User: The target is an ArsR family transcriptional regulator: MKLEIICTRAEADQKQLERCRETLNETSKNIEEISRIMAMAGNEVRLKILFLLSQEKELCPCDFADILEMSVPAISQHIRKMKDVGVITSRRAGQTLFYSLLDKSSDILGKAFSNINDNRKVA
The starting design is a 65-residue minibinder: DPYADYVLEAAEYNLYYRRKYLRGEISFNEYFEAMLEAKSELIKKYGVDDDDLEDYDEVFRAFEQ

Backbone model:
Amino acid sequence: MKLEIICTRAEADQKQLERCRETLNETSKNIEEISRIMAMAGNEVRLKILFLLSQEKELCPCDFADILEMSVPAISQHIRKMKDVGVITSRRAGQTLFYSLLDKSSDILGKAFSNINDNRKVA
Amino acid sequence: DPYADYVLEAAEYNLYYRRKYLRGEISFNEYFEAMLEAKSELIKKYGVDDDDLEDYDEVFRAFEQ
Repeated sequence: MKLEIICTRAEADQKQLERCRETLNETSKNIEEISRIMAMAGNEVRLKILFLLSQEKELCPCDFADILEMSVPAISQHIRKMKDVGVITSRRAGQTLFYSLLDKSSDILGKAFSNINDNRKVA
Repeated sequence: DPYADYVLEAAEYNLYYRRKYLRGEISFNEYFEAMLEAKSELIKKYGVDDDDLEDYDEVFRAFEQ
């Protein structure tokens, strides 16, 4: 039995469909990576963290817990997820950890950060 | 329920390390790193979905009372 896909067009453009399939096949790894980074930013807590890092270069875990008024277990979960995906990175300075955005994350999310900043309400 | 088991064990780890931190036995960063490690291991142990865990902040705070 042959499956027939009914399209609203009078005739499917087979060359266009094949170009689309080839494009996705050639870009699948990049799409997966960007999708994971976007998924991190799709959560309000994580987006707040990411935006603050875009504004302040780097922050420590105690800053996040204080600013967001969240428990250590809850904040550490968000940080772990973003670090495992490669959205943020850390460096140690003595007894202090500092988190910052990776350059690729700043590039990919930059428009979102720009839109957040451009619509900032004046206190 | 693996989520309930996860939350209870994570809360036990939090109580343990939080008390050490409040007593000055470990730094805040040491407390934070210990919880990162404990939660990572518990997620593997119970096979829970990280995204489902975001709603447990109130539970962790309740155990800190």
How does it sit?

Model: All structures and outcomes here are computed, not measured. The binder's second helix lays F28, F32 and L36 across target P61, V72, S76 and I79. The following loop meets target Q77 and K81, and the third helix reaches target E69 through A74.

User: The first step is L53P, in the binder's loop, where leucine rests on target Q77. What happens?

Model: The modelled interface is essentially unchanged, so the starting design remains the template. Proline touches target A74, Q77 and H78, but binder E54 loses contacts, perhaps offsetting that.

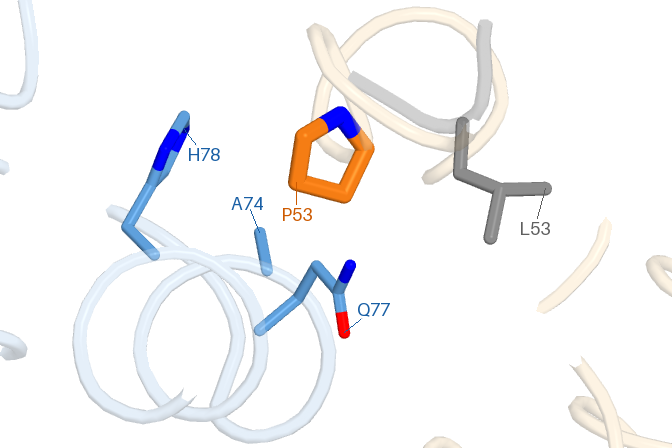
L53P, old side chain gray and new orange, with target A74, Q77 and H78 in blue. Dashes in these pictures mark polar contacts in a single prediction; a bond that most other predictions lack is treated as absent in the text.

User: And D50E? This loop aspartate forms a salt bridge with target R80 and contacts Q77 and K81.

Model: The modelled interface holds level, and the template stays. Glutamate keeps the salt bridge and a backbone hydrogen bond to target Q77, so the two acids seem interchangeable.

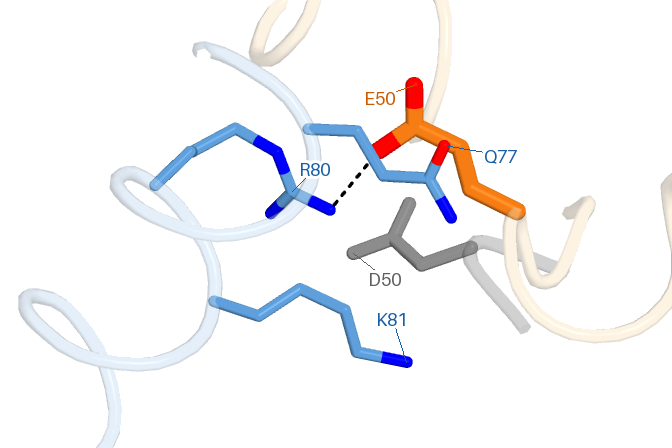
D50E with target Q77, R80 and K81.

User: What about R61K? This third-helix arginine hydrogen-bonds to the backbone of target E69 and M70 and lies against M70 and S71.

Model: The modelled interface improves, and R61K enters the template. Lysine retains the bond to target E69 and the packing on M70. With no contact added, the cause is unclear.

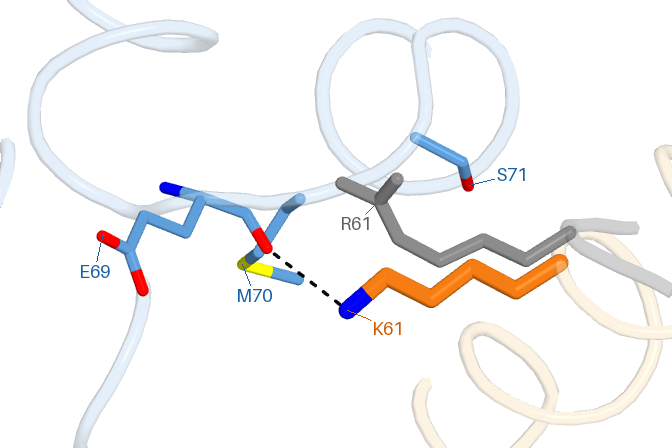
R61K with target E69, M70 and S71.

User: In this template, binder D50 leans on target K81. What does D50N do?

Model: It improves the modelled interface greatly and is carried forward. Asparagine only grazes target Q77, K81 and D84, but binder D55 now hydrogen-bonds to target H78, and the binder's L53 backbone to target K81. Shedding a charge that glutamate kept may let this acidic loop settle better.

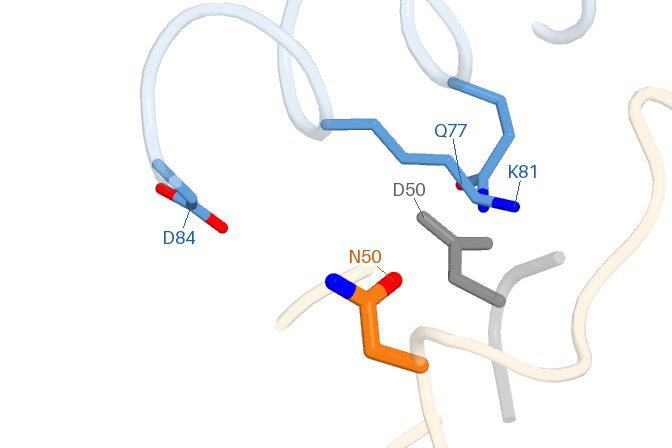
D50N with target Q77, K81 and D84.

User: Loop residue D55 sits against target A74 and bonds to H78. How does D55F fare?

Model: The modelled interface deteriorates sharply, and no reliable pose emerges. Phenylalanine cannot supply the hydrogen bond and may be too bulky.

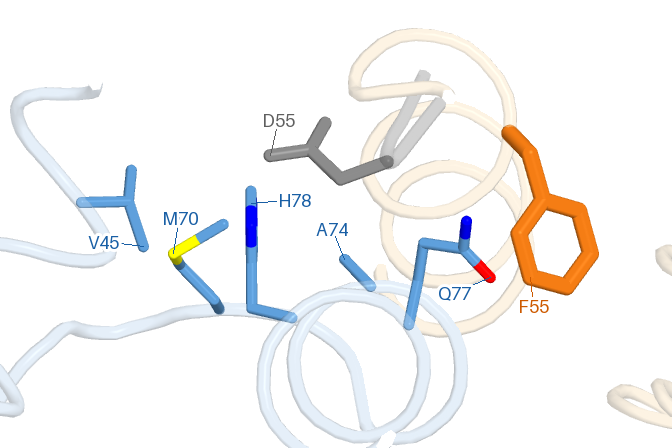
D55F overlaid on the template's pose, with target A74 and H78.

User: And Y6Q, in the first helix, where tyrosine just brushes target Q77?

Model: There is a large deterioration in the modelled interface. Glutamine finds no lasting contact, and binder K39 and L53 lose hydrogen bonds to the target. The ring may brace the binder's own structure.

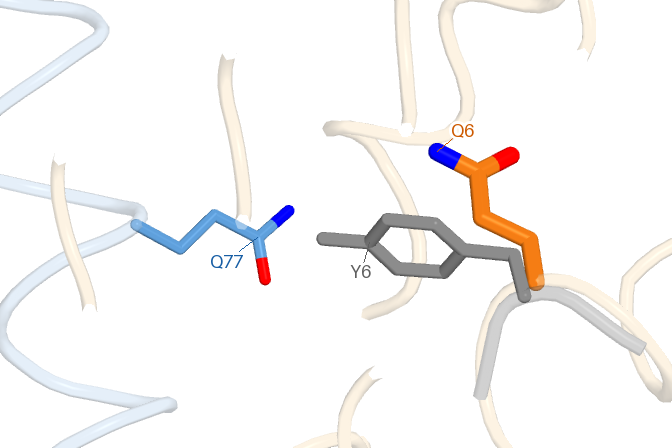
Y6Q with target Q77.

User: What about D55L, replacing the loop aspartate beside target A74 and H78?

Model: The modelled interface deteriorates severely, leaving the binder's placement uncertain. Since leucine fails like phenylalanine, lost polarity seems a likelier cause than ring size.

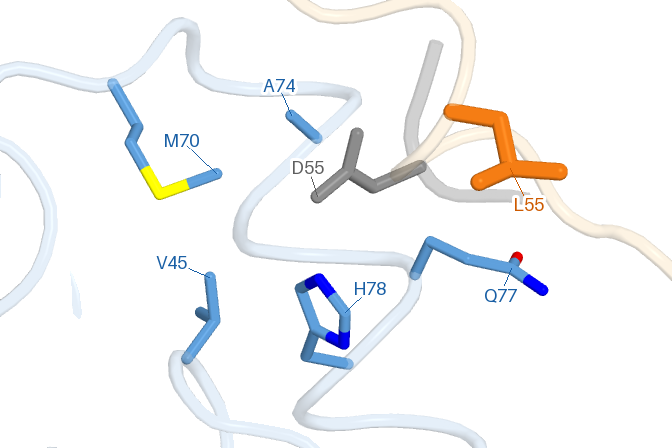
D55L overlaid on the template's pose, with target A74 and H78.

User: Second-helix F32 nestles among target P61, I75, S76, I79 and Y99. What follows from F32L?

Model: This mutation makes the modelled interface deteriorate greatly, with no dependable pose. Leucine is hydrophobic too, but probably cannot fill this mostly nonpolar pocket as the ring does.

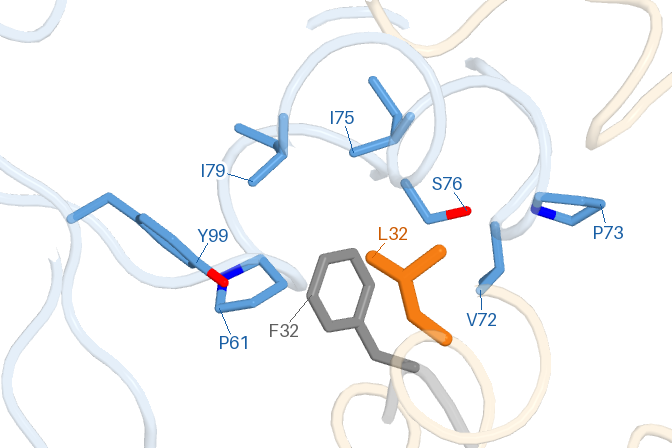
F32L overlaid on the template's pose, with target P61, I75, S76, I79 and Y99.

User: And Y6V, at the first-helix tyrosine that skims target Q77?

Model: The modelled interface deteriorates markedly. Valine has no stable target contact, and although binder D51 gains salt bridges, binder L53 and D55 lose their hydrogen bonds. Both replacements suggest that tyrosine supports the loop indirectly.

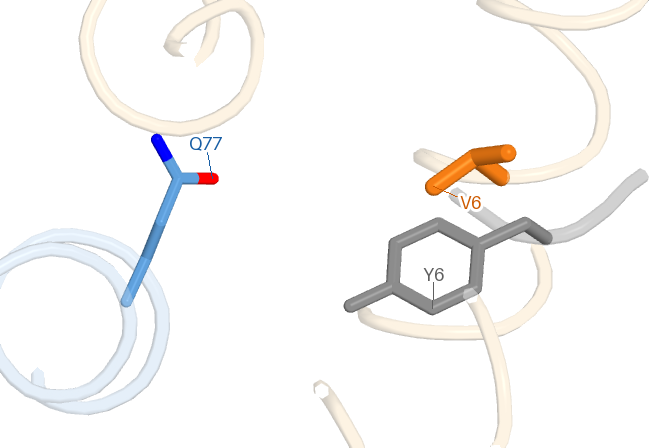
Y6V with target Q77.

User: In the second helix, N29 now touches target T96. What does N29R do?

Model: The modelled interface deteriorates steeply, and no clear pose remains. A long, charged side chain may not fit here.

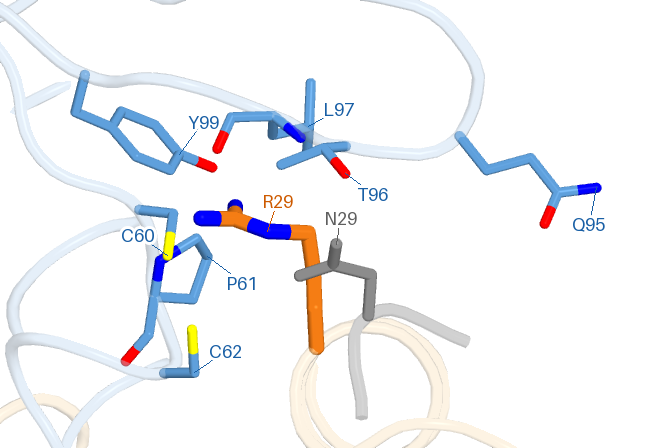
N29R overlaid on the template's pose, with target Q95, T96 and L97.

User: Its neighbour F28 covers target P61, C62 and V72. How about F28I?

Model: The modelled interface deteriorates heavily, without a trustworthy placement. Branched isoleucine probably cannot cover this patch as a flat ring does.

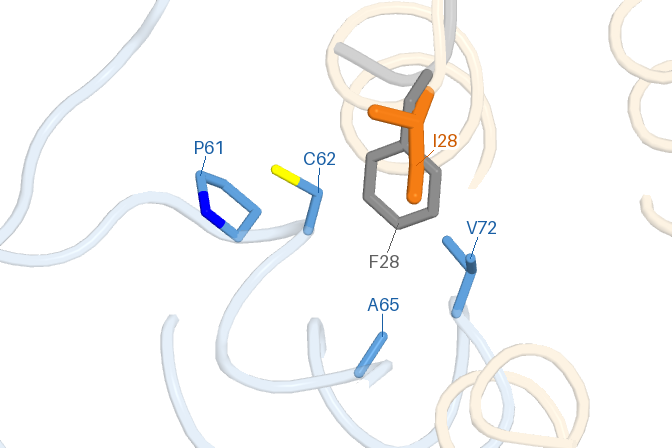
F28I overlaid on the template's pose, with target P61, C62, A65 and V72.

User: Third-helix K61 bonds to target E69's backbone and rests on M70. What comes of K61Y?

Model: A major deterioration of the modelled interface, with the pose unresolved. Arginine and lysine both reach that backbone, so a flexible, positive side chain may suit the spot beside acidic E69.

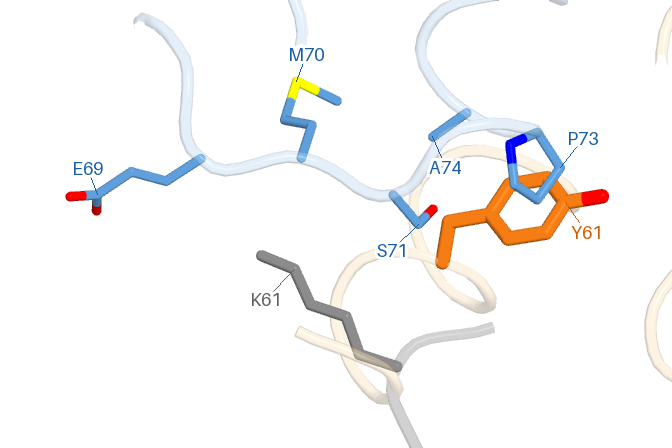
K61Y overlaid on the template's pose, with target E69, M70 and S71.

User: Second-helix K39 hydrogen-bonds to target Q77. What about K39Q?

Model: With this step the modelled interface improves, and the template takes Q39. Glutamine lies against target P73 and hydrogen-bonds to its backbone and to S76. A shorter amide, able both to donate and to accept hydrogen bonds, appears to match these groups.

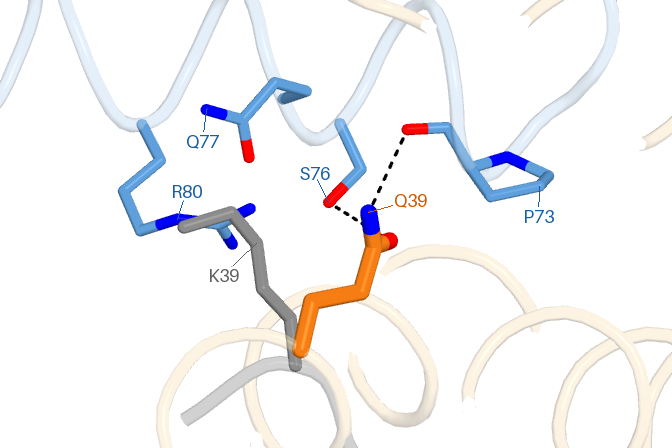
K39Q with target P73, S76, Q77 and R80.

User: And I43A, further along that helix, where isoleucine presses on target R80?

Model: The modelled interface deteriorates greatly. Alanine hardly reaches target R80, and binder L36, N50 and L53 lose hydrogen bonds. Isoleucine's bulk may steady both that arginine and the binder's loop.

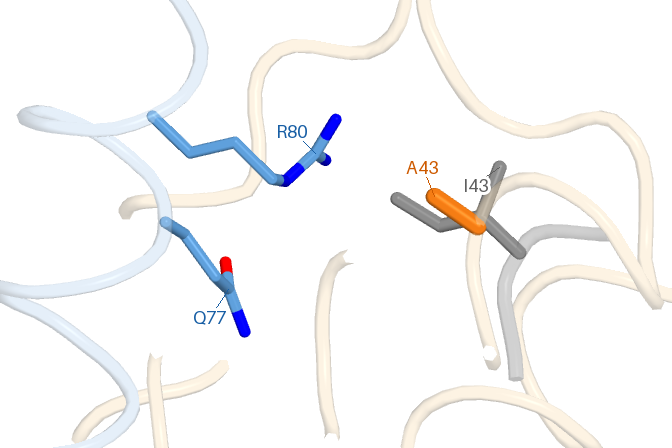
I43A with target Q77 and R80.

User: Third-helix F60 sits on target P73. What does F60Y change?

Model: The modelled interface stays about the same, so the template keeps F60. Tyrosine touches target P73 and A74, suggesting that either ring serves and the hydroxyl adds little.

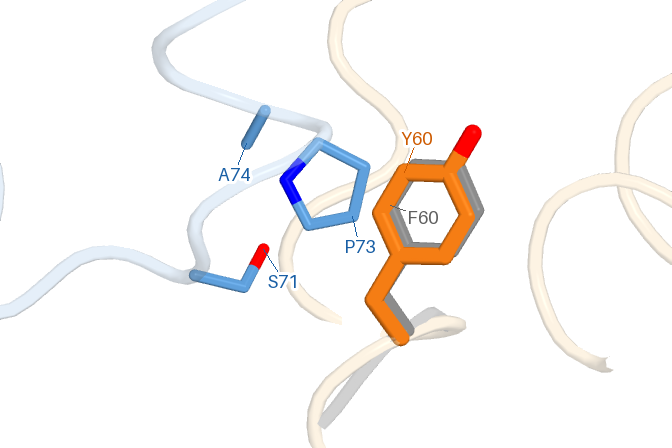
F60Y with target S71, P73 and A74.

User: And Q39H, replacing the glutamine bonded to target P73 and S76?

Model: The modelled interface deteriorates. Histidine bonds to target S76 and the backbone of P73 and Q77, but binder N50 and L53 lose their hydrogen bonds. The rigid ring may gain local contacts at the loop's expense.

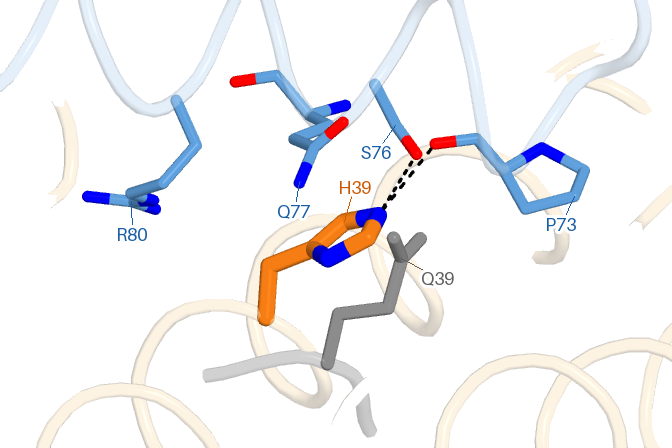
Q39H with target P73, S76, Q77 and R80.

User: Which design is best overall?

Model: The template carrying R61K, D50N and K39Q, whose modelled interface is confidently placed and greatly improved over the start: DPYADYVLEAAEYNLYYRRKYLRGEISFNEYFEAMLEAQSELIKKYGVDNDDLEDYDEVFKAFEQ

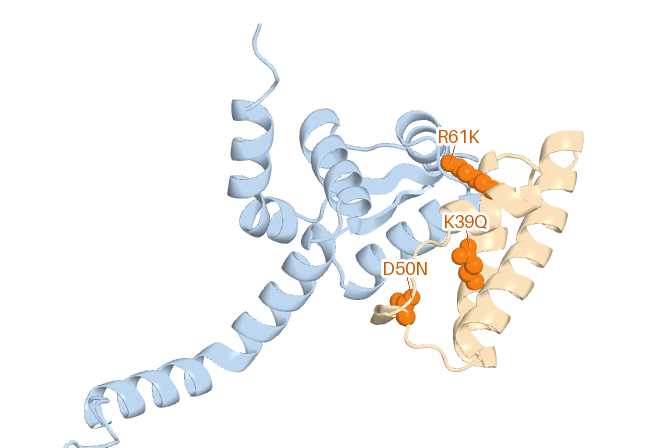
The final complex, target pale blue and binder pale orange, with side chains that differ from the start as orange spheres.

User: What does this target want from a binder?

Model: The predictions favor aromatic rings at binder positions 28 and 32, on the nonpolar surface around target P61, and hydrophobic bulk at 43 against target R80. They prefer neutral amides at binder 39 and 50, aspartate at 55 facing target H78, and lysine at 61 reaching target E69. Binder Y6 is worth keeping despite its faint contact, while position 60 accepts phenylalanine or tyrosine. They disfavor smaller side chains at binder 6, 28, 32 and 43, hydrophobic ones at 55, arginine at 29, histidine at 39 and tyrosine at 61.